Biochemist: Which surface of the target does this nanobody cover?

Structural biologist: It covers a largely helical stretch and the nearby C-terminal tail of an Fe-S oxidoreductase from Pseudomonadota, possibly one domain of the protein. Everything we say about binding, structures and outcomes alike, comes from computational prediction rather than measurement.

Biochemist: Here is the target: MTTLTQLQAEIDARVDSIRAENPDWLCRRGCDGCCHRLAEIPQLTAAEWALLQQGLATLPQALLQNIGRNIAALETQHSRPIVCPLLDQTTGACRVYSYRPIACRTYGFYVQRDKGLYCNDIESQVDSGALNDVVWGNQDAIDQRLKCTGESRELTAWFSGWFEME

And here is the starting nanobody: QVQLVESGGALVQPGGSLRLSCAASGFTISNYLLRWYRQAPGKEREWVAGMFSFPESESYEDSVKGRFTISRDDARNTVYLQMNSLKPEDTAVYYCNVFKRNDYWGQGTQVTVSS

Numbering is sequential along each chain, with no antibody scheme. How do they meet?

Structural biologist: The binder's CDR2 lies along the target's W49 to A57, with binder F52 also reaching W162. The binder's L33, R35 and framework W47 gather around target A57. CDR3 meets the target's Q61, L64 and Q65, and shares the tail with CDR1.

Biochemist: What happens with G50T and F54Y in CDR2?

Structural biologist: Predicted affinity is far lower, and the variant has no reliable pose. Binder G50 only grazes target A57, so a branched threonine may not fit. Binder F54 hydrogen-bonds to target W49 through its backbone, which tyrosine could also do, but the mutations aren't separated.

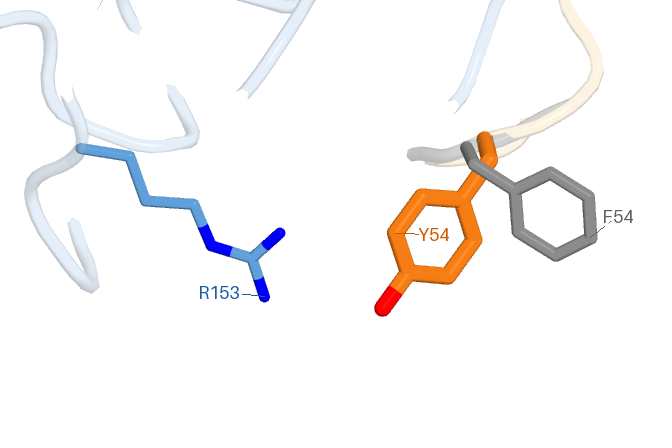
F54Y near target R153, overlaid on the earlier pose, with the old side chain gray, the new one orange and target residues blue. These views use one predicted model apiece and draw its polar contacts as dashes; the text goes by what most predictions agree on, which may be fewer bonds.

Biochemist: And P55S with S57E, in the same loop?

Structural biologist: That is a much poorer predicted binder, with no dependable placement. Binder P55 rests on target W49 and makes a backbone hydrogen bond to Q53, while binder S57 sits against target A50. Serine may loosen the loop, and glutamate may bring an unpaired charge.

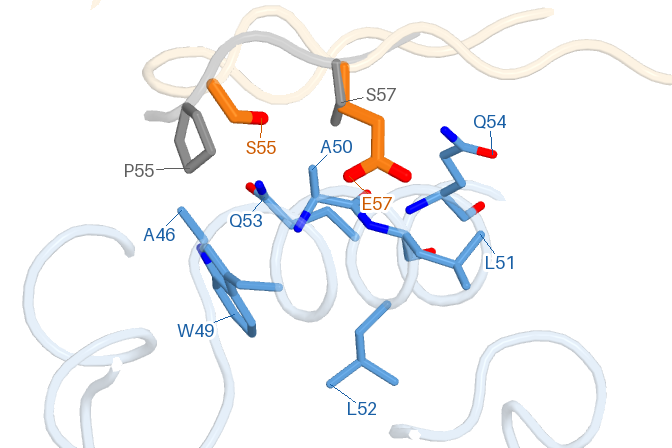
P55S and S57E overlaid on the earlier pose, near target W49, A50 and Q53.

Biochemist: What about P55L with N102G in CDR3?

Structural biologist: By the model, it is far less likely to bind. Its pose is uncertain, and glycine cannot make binder N102's side-chain hydrogen bond to target Q65. Leucine is nonpolar like proline, but lacks the ring that may shape CDR2.

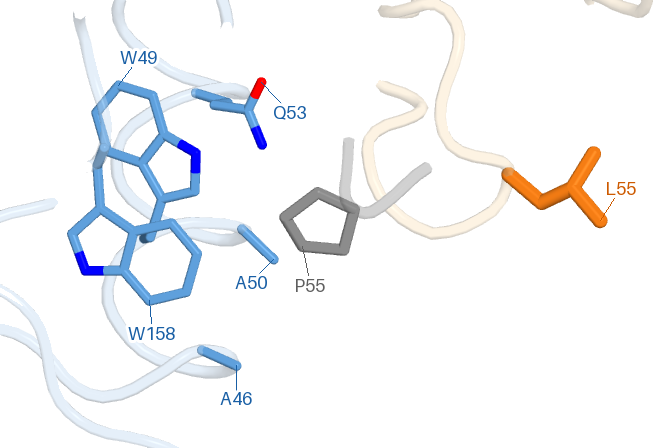
P55L overlaid on the earlier pose, near target W49 and Q53.

Biochemist: How do L33I in CDR1 and F52S in CDR2 fare?

Structural biologist: Predicted affinity falls steeply, and no convincing complex emerges. Binder F52 lies against the target's Q53, L56, A57 and W162, a patch serine is probably too small to cover. Isoleucine might also fit target A57 differently from binder L33.

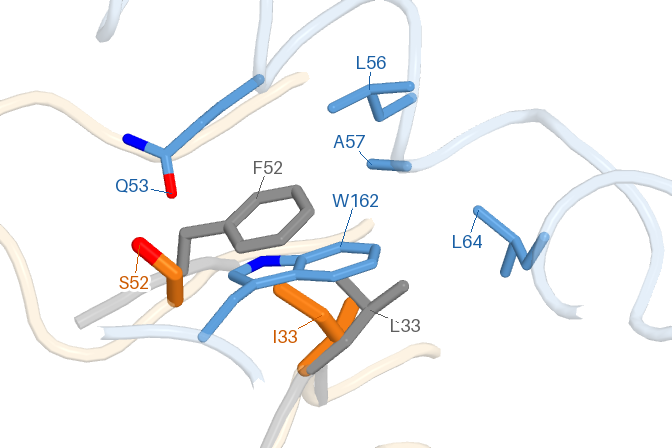
F52S and L33I overlaid on the earlier pose, near target L56, A57 and W162.

Biochemist: What do F54K and N102T do?

Structural biologist: They give a better predicted binder, which becomes the working design. Binder K54 keeps the backbone bond to target W49, and T102 hydrogen-bonds to target Q61 instead of Q65. Lysine may suit a position where the ring had no evident packing role, though the contacts don't establish that.

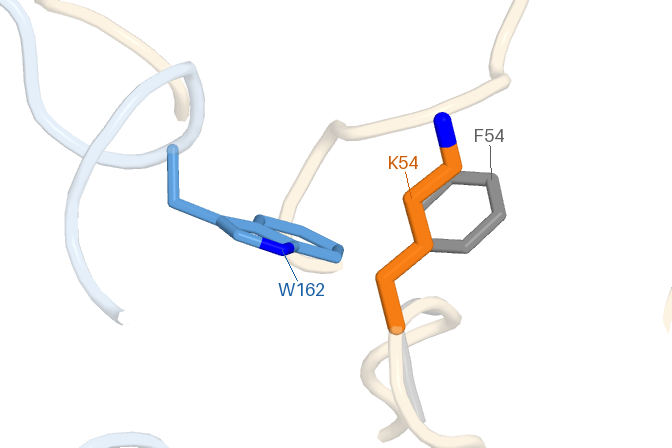
F54K with target W162.

Biochemist: And I29S in CDR1 with E58N in CDR2?

Structural biologist: Predicted affinity is higher, so both join the working design. Binder I29 has no stable contact, whereas S29 brushes target E166. Binder N58 skims target Q54 just as glutamate does, and R101 gains packing against target F163. These small shifts don't clearly explain the gain.

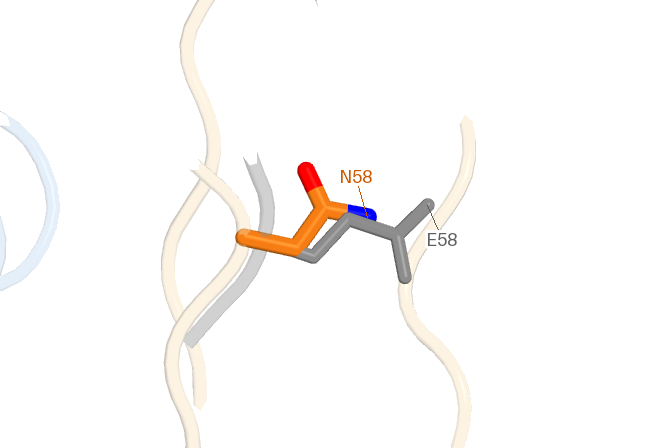
E58N, with no target residue close enough to be drawn.

Biochemist: What about S57L and S59N in CDR2?

Structural biologist: The variant is much less likely to bind, by the model, and cannot be placed with confidence. In the working design, binder S57 lies against target Q53, while S59 fits against target Q54 and hydrogen-bonds to its backbone. Larger side chains may crowd this close approach to the helix.

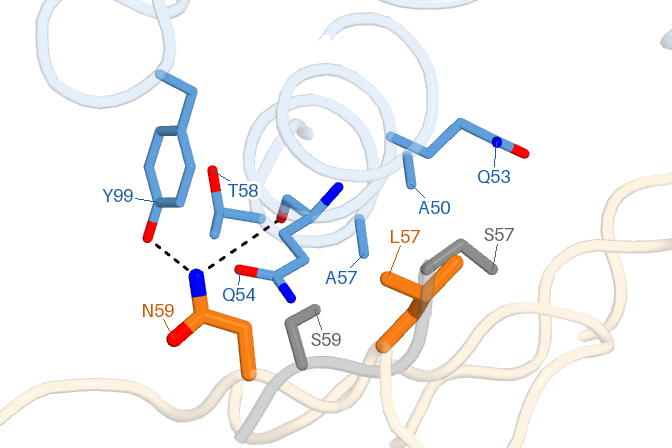
S57L and S59N near target A50, Q53 and Q54.

Biochemist: How about T28K and S30K in CDR1?

Structural biologist: This is a better predicted binder and our new working design. Binder position 28 trades a backbone hydrogen bond to target E166 for packing against it, and K30 lightly touches target W162, where serine has no lasting contact. Binder N31 gains packing on target W162, F52 reaches target F163 as R101 leaves it, and S57 hydrogen-bonds to target Q53. Positive charge may suit the acidic tail, although neither lysine shows a salt bridge.

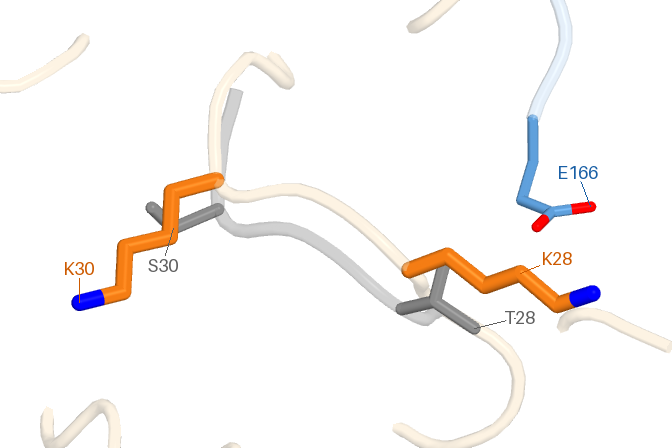
T28K and S30K with target E166.

Biochemist: And F52L with N58G?

Structural biologist: Predicted affinity is much lower, with no trustworthy pose. Binder F52 now joins the target's helix to both W162 and F163. Leucine keeps the hydrophobicity but loses the broad aromatic face, which may matter. Binder N58 scarcely meets target Q54, though glycine could loosen the loop.

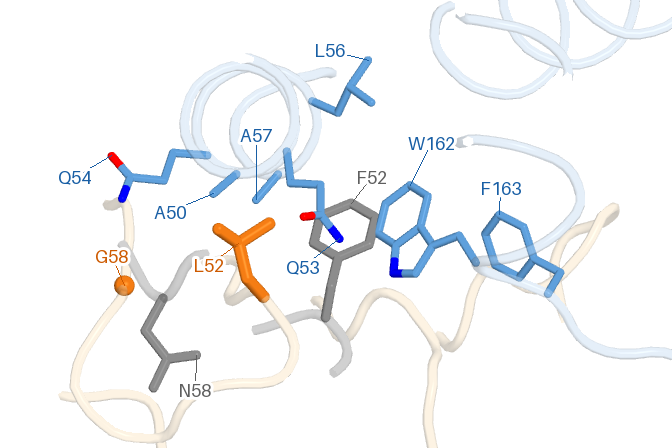
F52L and N58G near target Q54, L56, W162 and F163.

Biochemist: What comes of G50S with Y104N in CDR3?

Structural biologist: By the model, binding is far less likely, and the pose is unresolved. Serine adds bulk where binder G50 approaches target A57. Binder Y104 has no persistent target contact, so any effect there may involve the nanobody's own structure.

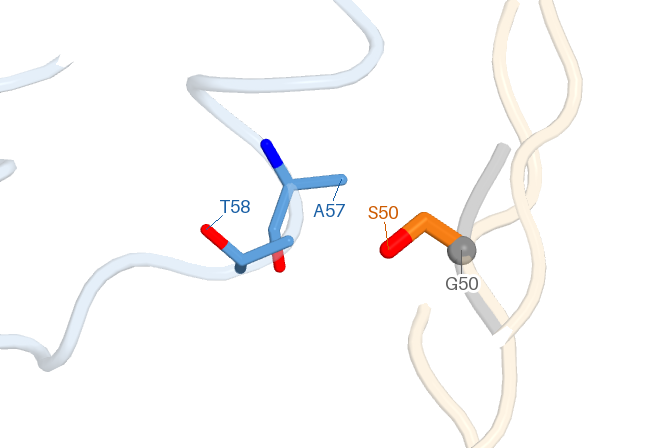
G50S overlaid on the earlier pose, near target A57 and T58.

Biochemist: And G50A with D103E in CDR3?

Structural biologist: It is a far poorer predicted binder. Binder A50 presses on target A57, E103 keeps aspartate's backbone bond and packing with target Q61, and K100 gains a salt bridge to target E166. However, binder R35 stops packing on A57, and N31 loses its bond to target G161 and its packing on W162. Even a methyl at position 50 may displace the binder, though every mutation there comes with another.

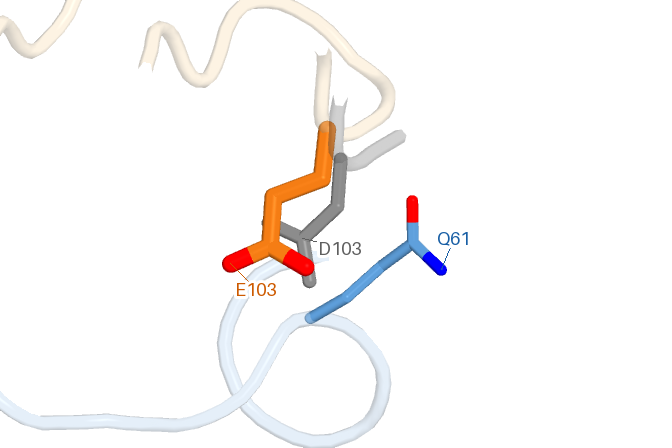
D103E with target Q61.

Biochemist: What about K28T with R101L in CDR3?

Structural biologist: Predicted affinity is about the same, so the working design stands. Binder T28 has only slight contact with target E166. L101 retains arginine's backbone bond to target Q65 and its packing on E164 and M165, suggesting that the charge is dispensable.

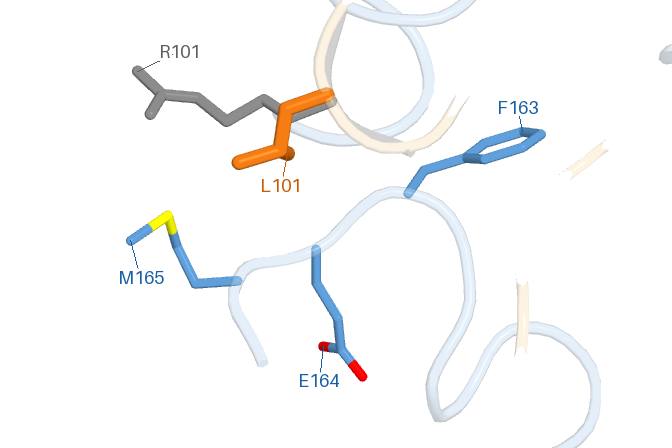
R101L near target F163, E164 and M165.

Biochemist: How do S53W in CDR2 and F99V in CDR3 turn out?

Structural biologist: Predicted affinity drops sharply. Binder S53 grazes target W162, but tryptophan finds no steady partner. Binder V99 keeps target L64 and Q65 and adds a backbone bond to W162, yet loses phenylalanine's reach to Q61 and F163. Binder N31 leaves target G161 and W162 to bond with the backbone of W158 and S160, V2 meets target E166, and R35 loses its packing on target A57. I infer that the tail sits less favorably.

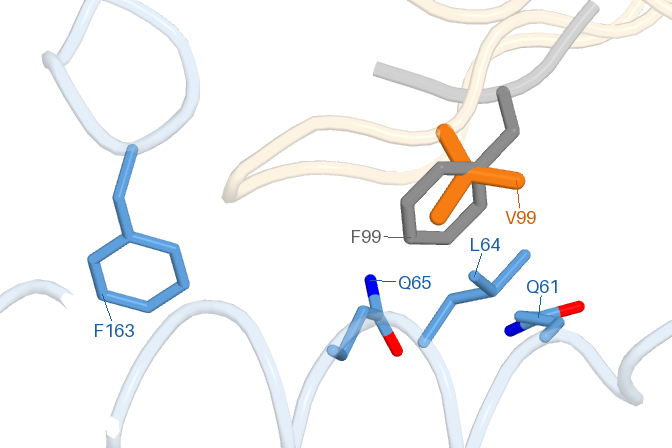
F99V near target Q61, L64, Q65 and F163.

Biochemist: And the two reversions K28T and T102N?

Structural biologist: The variant is about as likely to bind, by the model, and isn't kept. Binder T28 hydrogen-bonds to target E166, and N102 bonds to target Q65 instead of Q61. This hints that F54K and S30K matter more in their respective pairs, although neither appears alone.

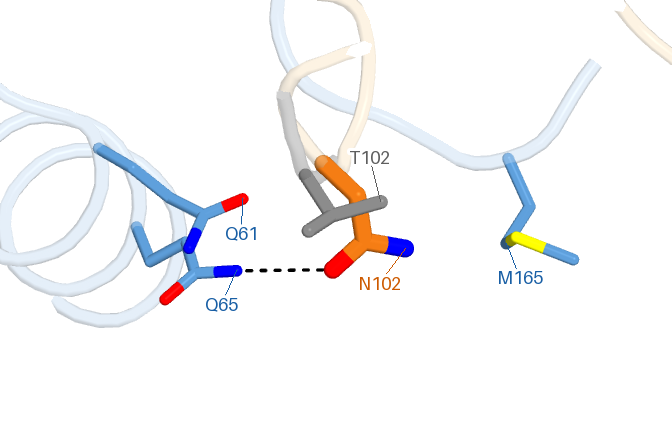
T102N near target Q61, Q65 and M165.

Biochemist: What happens with N31T in CDR1 and N58P?

Structural biologist: They make a poorer predicted binder. Binder T31 still lies against target G161 and W162, but lacks asparagine's hydrogen bond to the G161 backbone. P58 still skims target Q54, while binder E56 loses its backbone bond to Q54, and R35 and F52 lose packing on target A57 and F163, respectively. The shorter side chain at 31 or a constrained CDR2 could be responsible.

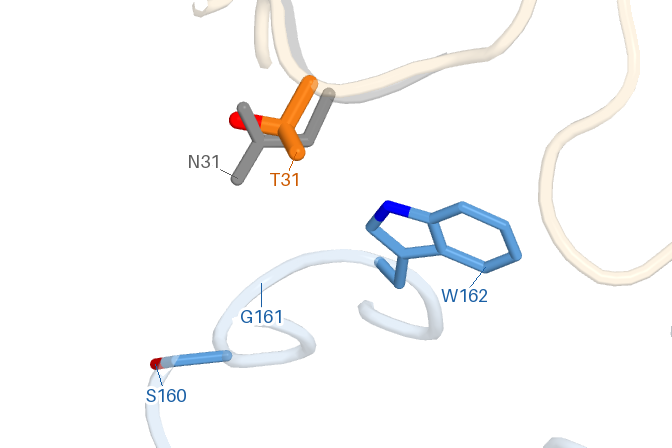
N31T near target S160, G161 and W162.

Biochemist: And F99Y with K100G in CDR3?

Structural biologist: By the model, this variant is much less likely to bind, and its position is uncertain. Tyrosine adds a hydroxyl where binder F99 meets the target's nonpolar L64 and F163. Glycine removes the side chain of binder K100, which bonds to the target's G161 backbone and lies along E164 and M165. Either could unsettle the interface.

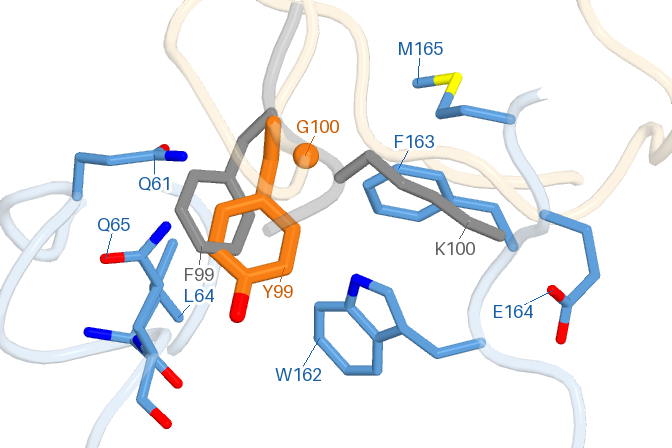
F99Y and K100G near target L64, F163, E164 and M165.

Biochemist: What about S57T with T102N?

Structural biologist: Predicted affinity is essentially unchanged, and the working design stays. Binder T57 loses serine's hydrogen bond to target Q53 but packs against both A50 and Q53, and N102 again bonds to target Q65 instead of Q61. Binder E56 gains contact with target A50, while R35 loses packing on target A57. These exchanges may balance.

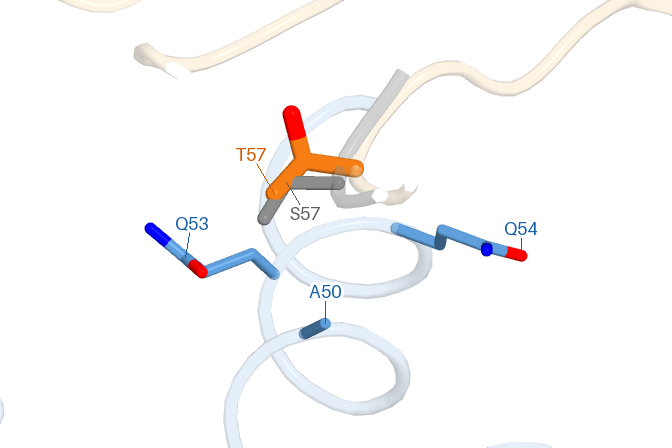
S57T near target A50, Q53 and Q54.

Biochemist: Which design comes out best overall?

Structural biologist: The one carrying T28K, I29S, S30K, F54K, E58N and N102T. It is a far better predicted binder than the start, with a confidently modelled interface.

Its sequence is: QVQLVESGGALVQPGGSLRLSCAASGFKSKNYLLRWYRQAPGKEREWVAGMFSKPESNSYEDSVKGRFTISRDDARNTVYLQMNSLKPEDTAVYYCNVFKRTDYWGQGTQVTVSS

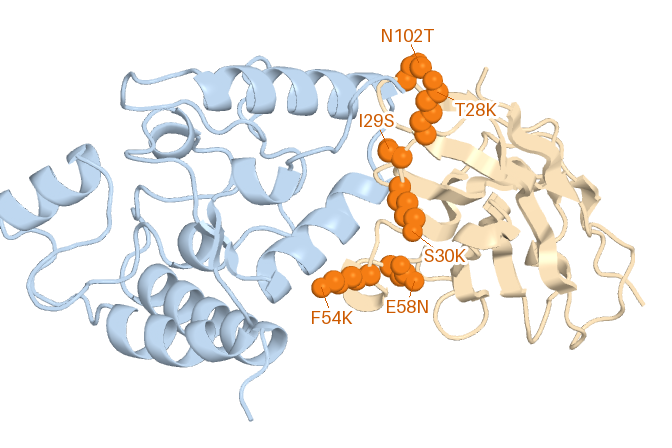
The final complex, with the target pale blue, the binder pale orange and side chains that differ from the start as orange spheres.

Biochemist: So what does this target want from a binder?

Structural biologist: The predictions favor phenylalanine at binder positions 52 and 99, joining the target's helical surface to its tail: F52 against L56, A57, W162 and F163, and F99 against Q61, L64, Q65 and F163. Around target A57 they favor the binder's L33 for packing, R35 and W47 for hydrogen bonds to the target backbone, and glycine at 50.

In CDR2, they favor keeping P55, serine or threonine at 57, and S59 against target Q54. Binder N31 and K100 supply hydrogen-bond donors to the target's G161 backbone, and D103 lies against target Q61. There is latitude at the edges: lysine or threonine at binder position 28, arginine or leucine at 101, and threonine or asparagine at 102.

The gains come with polar or positively charged replacements around the rim. The predictions argue against adding bulk at binder positions 50, 53 and 59, putting long side chains at 57, or replacing either central phenylalanine. Because the mutations come in pairs, each preference remains an inference.